Antibody edits against a Streptomyces carrier domain

A serine at the start of a helix, just after an aspartate and beside a nonpolar patch, marks the binding site on this carrier domain-containing protein from Streptomyces sp. CB02959. The binder is an antibody Fv made of VH and VL. All structures and outcomes here come from prediction rather than measurement, and real binding may differ.

Target sequence: MNSVEDLCGVIGGKITWGRGEDPQQLTADTPLLEMGLLDSLAIMEIISALANEHDVELPDTEVVAANFRTPKALWAVIEGLSAGARK

Starting Fv: VH: QVQLVQSGGEVKKPGASVKVSCKASGYTFSLHALSWVRQAPGQGLEWMGWIDAFFGKANYEQKFQGRVTMTTDTSTGTAYMELRSLTSDDTAVYYCARLLPNFSLKDVNNAMDVWGQGTTVTVSS VL: DIQLTQSPDSLAVSLGERATINCKSSQSLFSSNSKKNYLAWYQQKPGQPPKLLIYWASTRASGVPDRFSGSGSGTDFTLTISSLQAEDVAVYYCQQSLSSPVTFGGGTKVDIK

The predicted pose of the binder on its target:
């Protein structure tokens, strides 16, 4: 996992688009919660994909709304984990 | 093993406060909201409110508004319910209960799939 | 507030026979948005917390035996135990979660006749 764009790909594959919405490519600033794109199942699948496919272990304490509002917000958490591991 | 373990029973005098803890384990704490439900001796179930650690929001039943505070500590996976200004009418078993997760953005499901063992609070003079 | 009225208050049923419990809501529990009825059923034995049996009116919770079924829509709901077992002696509660505050029915005590 090397960029917020990589993360957008992971998130985009797990969200369920509502009736009347066309699937769109996500950006770092896509307001995931405000647009209603995430539910508990989508979040669990994102966490699983990060752990199993990308070697990113998101701590349970980071599974909060502030970190899932946009791909950029979640990416900041992921970067913090990598920086911590290298120290 | 999804589990909710509550703090031990308490005896209180009228006018005091009680704070009950509910330690969650076996699941991602913030992905399930928690309700608090009480049951007076020989009576039915009474909903007190719920708290959602994911959004950091609580919603209280009007009867308890102003007397109850519900909080969470996500670092320990623990929920708390504090009830103030106790009277004998508050004598009950207090339960924490986990809500089922939402599987749809338009699905507000508040069924309670896992319950704590209950905490007996006795208010007597 | 949405009121739930359960009937009967108590019920005695012979082992292996059908037990039927009704729950009537003061308002429809159907959401046109989700197409679900927000009605759940719980079993509570003495000294134990409630146990979820049914949610969304008819969906059986994990690990709940097939003899428990829920039915109904809108304002009228039924819990059926198709063949009563000794371990089914309990108080049963319905609960709505369509709107705040969450409310429960008054309970129905089921005993062996």
């Amino acid at each position: 996992m090397n960029s917020v764009e990589d993360l957008c790909g992971v998130i985009g594959g797990k969200i369920t688009w509502g009736r009347g919405e066309d699937p769109q490519q996500l950006t770092a600033d896509t307001p995931l919660l405000e647009m209603g794109l995430l539910d508990s199942l989508a979040i669990m699948e994102i966490i699983s994909a990060l752990a199993n496919e990308h070697d990113v272990e998101l701590p349970d304490t980071e599974v909060v709304a502030a970190n899932f509002r946009t791909p950029k917000a979640l990416w900041a958490v992921i970067e913090g984990l990598s920086a911590g591991a290298r120290k | 093993q999804v589990q909710l373990v509550q703090s031990g029973g308490e005896v209180k005098k009228p006018g005091a406060s009680v704070k009950v803890s509910c330690k969650a384990s076996g699941y991602t704490f913030s992905l399930h909201a928690l309700s608090w439900v009480r049951q007076a001796p020989g009576q039915g179930l009474e909903w007190m409110g719920w708290i959602d650690a994911f959004f950091g929001k609580a919603n209280y039943e009007q009867k308890f508004q102003g007397r109850v505070t519900m909080t969470t500590d996500t670092s320990t996976g623990t929920a708390y319910m504090e009830l103030r200004s106790l009277t004998s009418d508050d004598t009950a078993v207090y339960y924490c209960a986990r809500l089922l997760p939402n599987f749809s953005l338009k699905d507000v499901n508040n069924a309670m799939d896992v319950w704590g063992q209950g905490t007996t609070v006795t208010v007597s003079s | 507030d949405i009121q739930l009225t359960q009937s009967p208050d108590s019920l005695a049923v012979s082992l292996g026979e059908r037990a039927t419990i009704n729950c009537k809501s003061s308002q429809s529990l159907f959401s046109s948005n989700s197409k679900k009825n927000y009605l759940a059923w719980y079993q509570q034995k003495p000294g134990q917390p409630p146990k979820l049996l049914i949610y969304w009116a008819s969906t059986r919770a994990s690990g709940v035996p097939d003899r428990f079924s829920g039915s109904g829509s809108g304002t009228d709901f039924t819990l059926t135990i198709s063949s009563l077992q000794a371990e089914d002696v309990a108080v049963y509660y319905c609960q709505q979660s369509l709107s705040s505050p969450v409310t429960f029915g008054g309970g129905t005590k089921v005993d062996i006749k």

Numbering runs sequentially along each chain, not by an antibody scheme. At the start, VH F54 in CDR-H2 lies against target L33, I43, V63, V64, A65 and F68, and forms a backbone-to-backbone hydrogen bond with A65, which VH F55 also touches. In CDR-H1, VH T28 rests on target V63, VH S30 hydrogen-bonds to that valine's backbone, and VH L31 covers target I43, M44 and V63. In CDR-H3, the backbone of VH N102 hydrogen-bonds to the serine, target S40, while VH L105 meets target L38 and D39. Each step edits the best design so far, the incumbent, and is judged against it.

Step 1. VH Y27I, F54W and S104R are predicted to impair binding severely. VH Y27 and S104 only graze target D60 and D39, respectively, whereas VH F54 is central to the nonpolar patch. Tryptophan may be too bulky there, but the variant cannot be placed reliably enough to check. The incumbent stays.

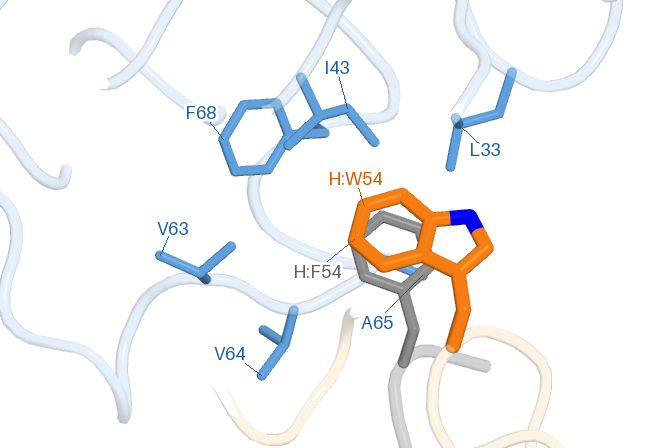
VH F54W, with the old side chain gray, the new one orange, and target residues including I43, V63 and F68 blue. The close-ups each come from a single predicted structure, whose polar contacts are dashed; some don't hold up in repeat predictions, and the text doesn't count them.

Step 2. With VH F54M, F55Y and L105R, predicted affinity decreases sharply, and the edits are dropped. They remove a ring from the patch, add a hydroxyl near target A65 and put a charge beside target L38. Arginine could in principle pair with target D39, but no dependable complex emerges to support that.

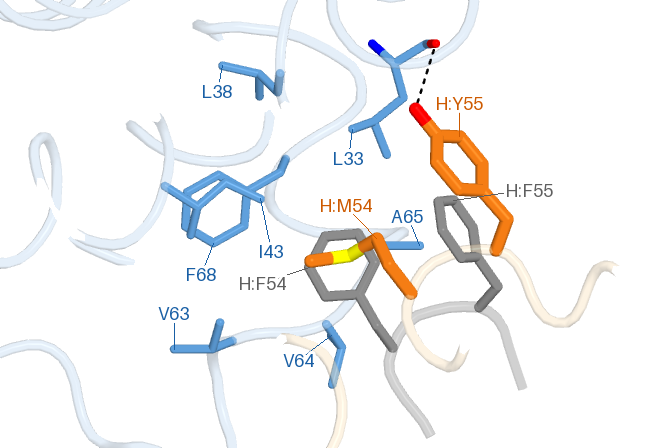
VH F54M and F55Y near target L33, V64, A65 and F68.

Step 3. VH L31Q, F103W and S104G make the Fv much less likely to bind, by the model. Glutamine brings a polar amide to the position covering target I43, M44 and V63, plausibly a poor match. The other edits alter residues that skim target D39 and may also contribute. The binding geometry is uncertain, and nothing is kept.

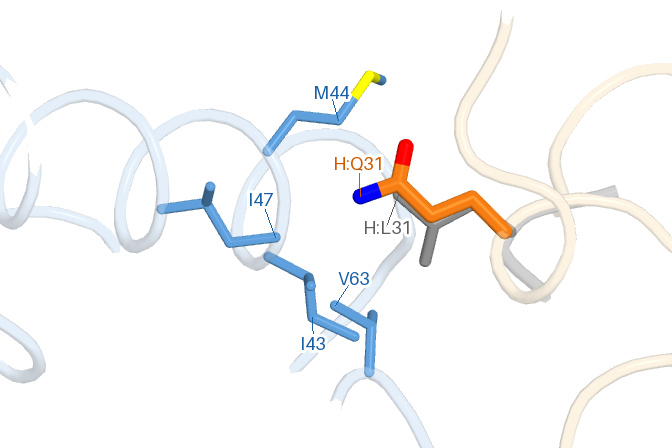
VH L31Q, overlaid on the incumbent's pose, with target I43, M44, I47 and V63.

Step 4. The combination of VH L31T, P101V and L105F is predicted to be strongly deleterious. Threonine has less nonpolar reach toward target I43 and M44, valine frees a backbone that proline restrains near target S40, and phenylalanine adds bulk by target L38. Without a trustworthy pose, these remain possible causes only. The starting design stands.

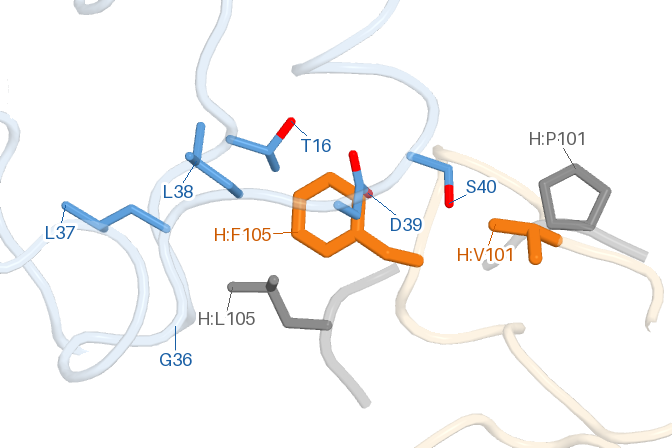
VH L105F and P101V, overlaid on the incumbent's pose, with target L38, D39 and S40.

Step 5. VH F54G with F103N is predicted to be very harmful. Glycine can still make a backbone hydrogen bond to target A65 in principle, but has no side chain to cover the patch. That probably costs more than changing the light touch of VH F103 on target D39. The variant finds no convincing placement and is set aside.

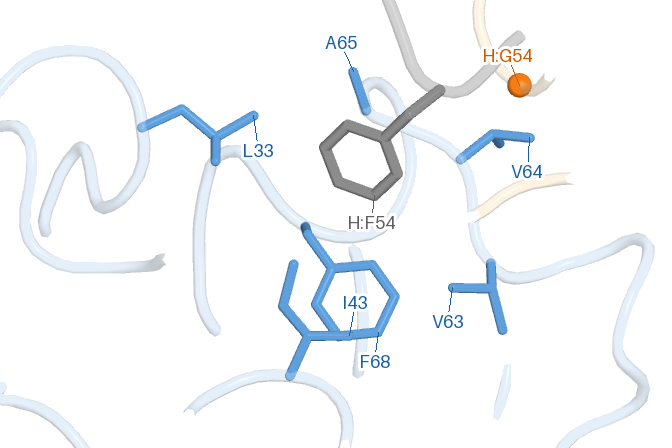
VH F54G, overlaid on the incumbent's pose, with target L33, I43, A65 and F68.

Step 6. After VH F54L and S104F, predicted affinity decreases steeply. Leucine keeps the position facing target I43 and F68 nonpolar, so the flat shape of phenylalanine may matter. The new ring near acidic target D39 could equally be responsible, and the pose is too uncertain to decide. Neither edit is retained.

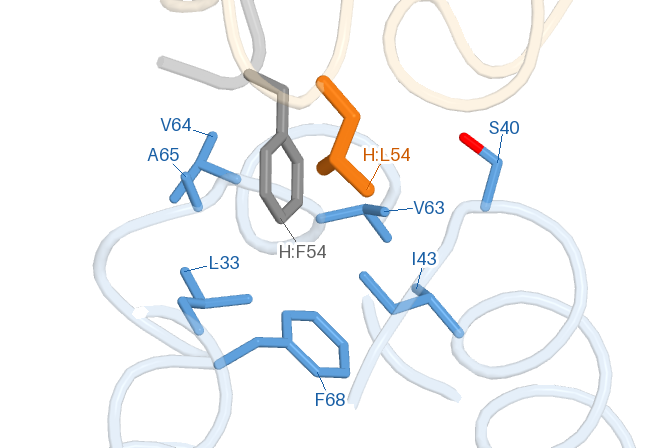
VH F54L among target L33, I43, V63 and F68.

Step 7. VH S30F, L31P and F103R are predicted to impair binding greatly. Phenylalanine lacks the serine hydroxyl that can bond to the backbone of target V63, and proline may distort CDR-H1 where it covers target I43 and M44. No reliable structure shows whether the arginine reaches target D39. The incumbent is unchanged.

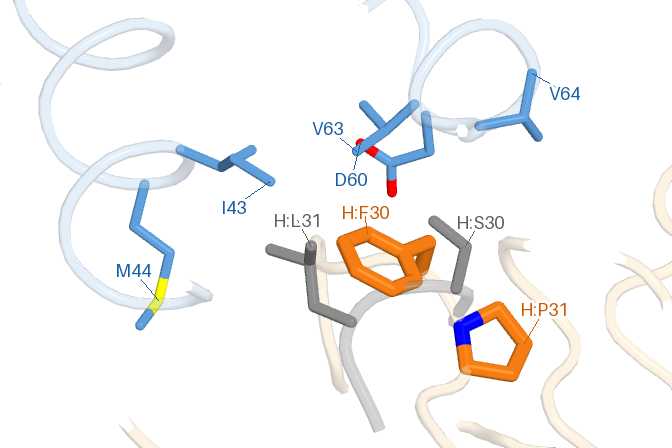
VH L31P and S30F, overlaid on the incumbent's pose, with target I43, M44 and V63.

Step 8. By the model, an Fv carrying VH Y27R, F55V and L105H is far less likely to bind. Valine offers less surface to target A65, and histidine is more polar than the leucine beside target L38. Any attraction between the arginine and target D60 appears insufficient to compensate. The docking is unresolved, and the edits are discarded.

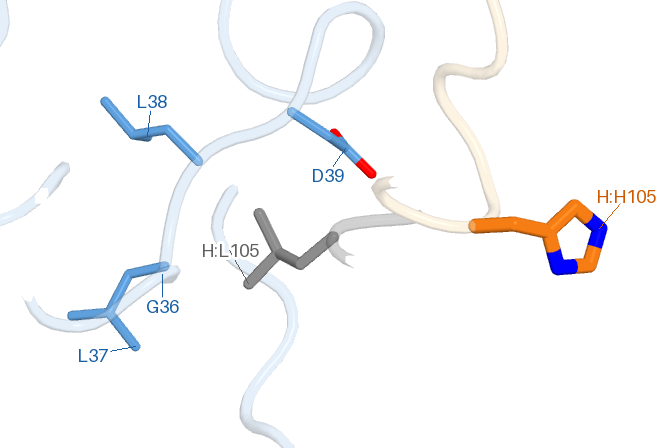
VH L105H, overlaid on the incumbent's pose, beside target G36, L37, L38 and D39.

Step 9. Together, VH L31I and F54I are predicted to be highly deleterious. Both original residues press against target I43 and V63, and both replacements are nonpolar but branch next to the backbone. The variant has no credible pose, suggesting that hydrophobicity alone is not enough at one or both positions. The incumbent holds.

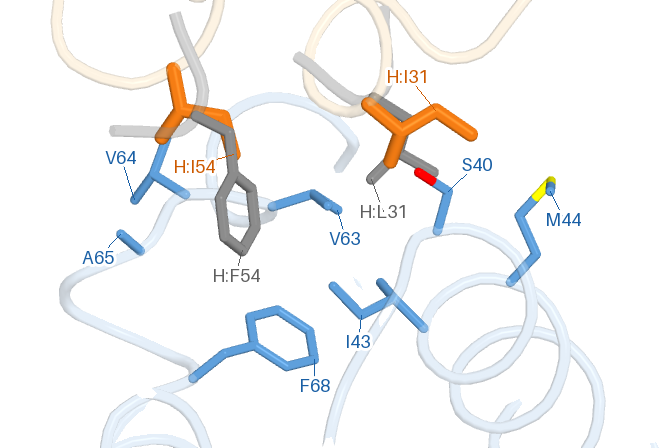
VH F54I and L31I, overlaid on the incumbent's pose, with target I43, M44, V63 and F68.

Step 10. VH T28Q and S30L bring a large decrease in predicted affinity. Both alter contacts with target V63: a long polar side chain replaces the compact threonine, and leucine replaces the hydrogen-bonding serine. Either could loosen CDR-H1, though the new contacts cannot be read with confidence. Both edits are dropped.

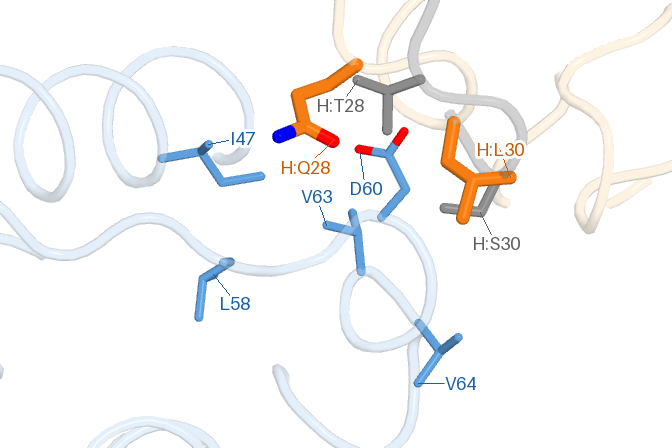
VH T28Q and S30L near target I47, D60, V63 and V64.

Step 11. VH S30H, P101S and S104K are predicted to be very harmful. Histidine may not reproduce serine's short link to the backbone of target V63. The CDR-H3 edits change marginal contacts with target S40 and D39, and perhaps the loop's shape. No clear binding mode results, so the causes stay open and the incumbent remains.

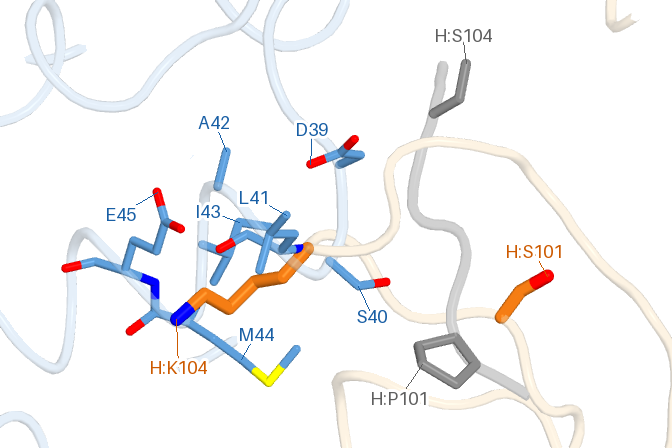
VH S104K and P101S, overlaid on the incumbent's pose, with target D39, S40 and L41.

Step 12. VH T28I and P101E are predicted to improve binding. VH I28 keeps the contact with target V63 and also reaches D60, consistent with a larger branched side chain covering more surface. VH E101 makes no persistent target contact, where proline brushed target S40. Nearby, VH F103 now lies against target D39, S40 and I43, while VH L105 only skims target L33 and L38. Neither edit can be credited alone, and both pass into the new incumbent.

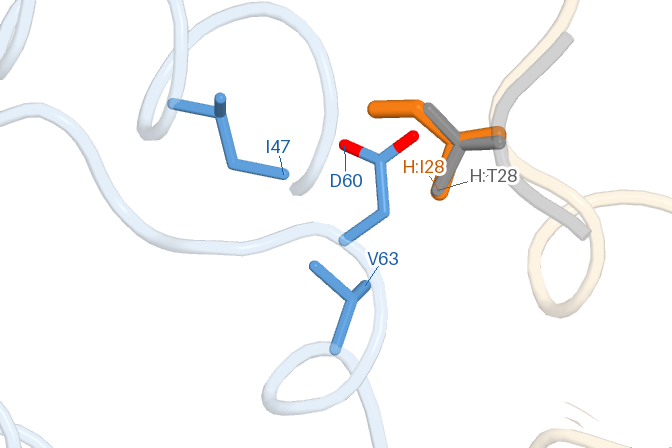
VH T28I with target I47, D60 and V63.

Step 13. With VH I28T, K106L and N109P, the Fv is much less likely to bind, by the model. The reversion removes the isoleucine that reaches target D60, but the starting design docks with threonine there, whereas this variant has no dependable pose. VH K106 and N109 lack lasting target contacts, so their replacements may act through the shape of CDR-H3. The step 12 design stays.

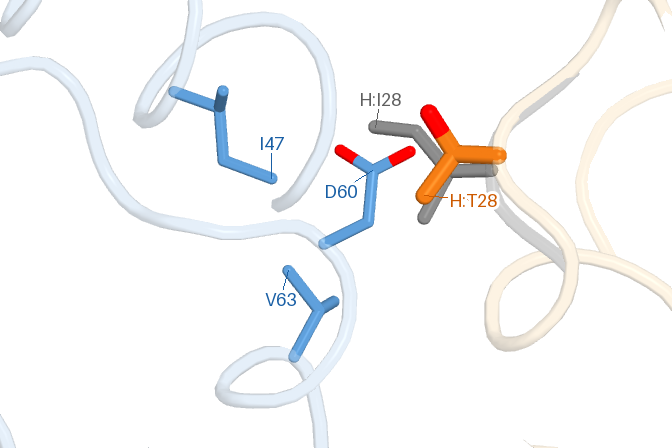
VH I28T, overlaid on the incumbent's pose, with target I47, D60 and V63.

Step 14. VH L31F, F54G and L105W are predicted to impair binding severely. The ring covering the patch disappears, while bulk is added by target I43 and M44 and at the fringe near target L33 and L38. Larger residues elsewhere do not appear to make up for that ring. The variant cannot be positioned reliably and is not kept.

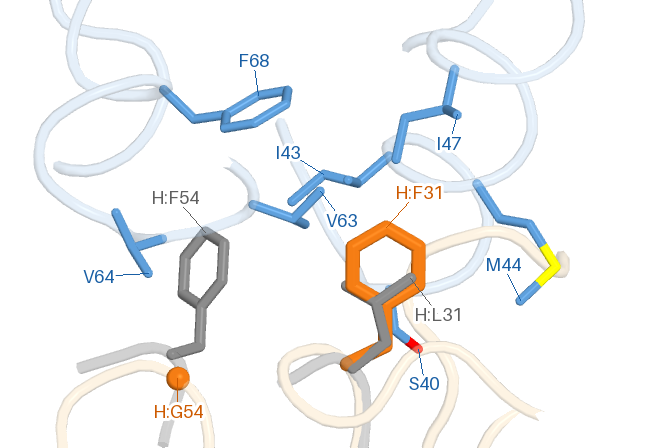
VH F54G and L31F, overlaid on the incumbent's pose, with target I43, M44, V63 and F68.

Step 15. For VH F54M and L105V, predicted affinity decreases sharply. VH M54 still touches target V64 and A65 but loses L33, I43, V63 and F68, along with the backbone hydrogen bond to A65. VH V105 has no stable contact, and VH F55 picks up target L33. This suggests that the ring of VH F54 both fills the patch and holds its backbone in register, although the two edits are not separated. The incumbent stands.

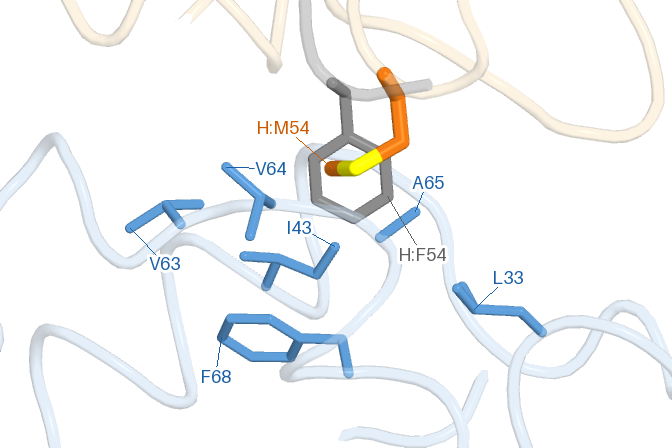
VH F54M with target L33, I43, V63, V64, A65 and F68.

Step 16. The set VH S30N, L31F and F103Y is predicted to be strongly deleterious. Asparagine changes the reach of the group bonding to target V63, phenylalanine may crowd target I43 and M44, and tyrosine adds a hydroxyl to a ring seated on target D39, S40 and I43. The complex is too uncertain to distinguish these effects, and the edits are dropped.

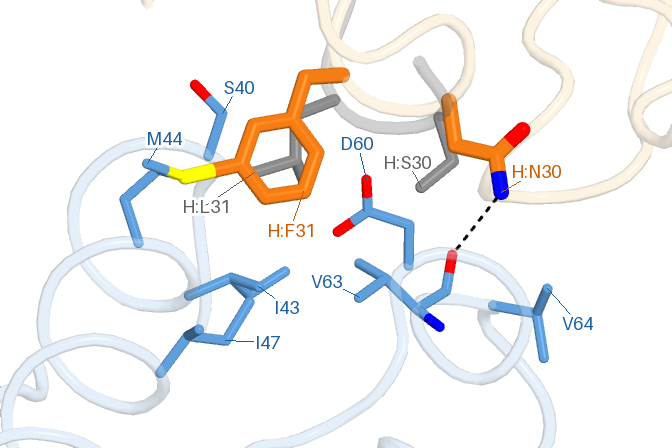
VH L31F and S30N near target I43, M44, D60 and V63.

Step 17. With VH F29I, G56D and L100I, predicted affinity increases. VH positions 29 and 56 make no consistent target contact before or after, and VH I100 gains only a faint touch on target S40. The unedited VH E101, however, now hydrogen-bonds to both the backbone and the side chain of that serine. A carboxylate suits a hydroxyl and the exposed amides at a helix start, so the edits may help by repositioning the loops. Which one matters is unknown, and all three are kept.

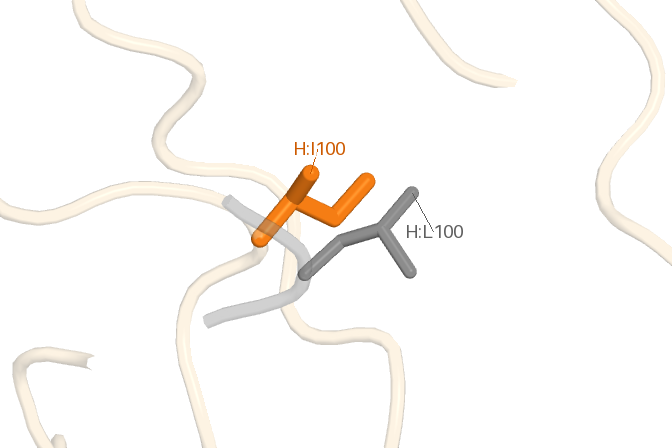
VH L100I, with no target residue close enough to be drawn.

The best design overall is that of step 17, carrying VH T28I, F29I, G56D, L100I and P101E with VL unchanged. By the model it is far more likely to bind than the start, and its interface is predicted with confidence.

Final Fv: VH: QVQLVQSGGEVKKPGASVKVSCKASGYIISLHALSWVRQAPGQGLEWMGWIDAFFDKANYEQKFQGRVTMTTDTSTGTAYMELRSLTSDDTAVYYCARLIENFSLKDVNNAMDVWGQGTTVTVSS VL: DIQLTQSPDSLAVSLGERATINCKSSQSLFSSNSKKNYLAWYQQKPGQPPKLLIYWASTRASGVPDRFSGSGSGTDFTLTISSLQAEDVAVYYCQQSLSSPVTFGGGTKVDIK

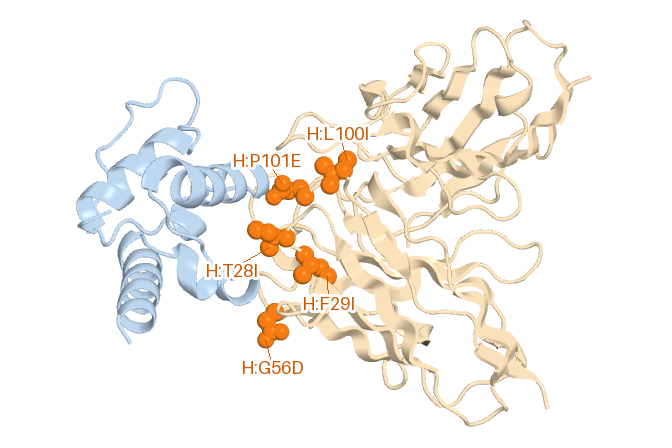
The final complex, with the target pale blue, the binder pale orange and side chains that differ from the start as orange spheres.

The predictions favor a binder that fits the nonpolar patch closely and hydrogen-bonds at its edges. In CDR-H2, that means phenylalanine at VH 54, spanning target L33, I43, V63, V64, A65 and F68 with its backbone paired to A65, and VH F55 alongside. In CDR-H1, they favor isoleucine at VH 28 against target M44, D60 and V63, a small serine at VH 30 for the backbone of target V63, and leucine at VH 31 over target I43, M44 and V63. Target S40 suits a well-placed hydrogen-bond acceptor, here glutamate at VH 101.

The predictions argue against replacing VH S30, L31 or F54, even with similar residues. Every variant that does so fares far worse, as does every variant edited within VH 103 to 106, although always with other edits present. Positions with little or no target contact deserve attention too, since they feature in both predicted gains and predicted losses.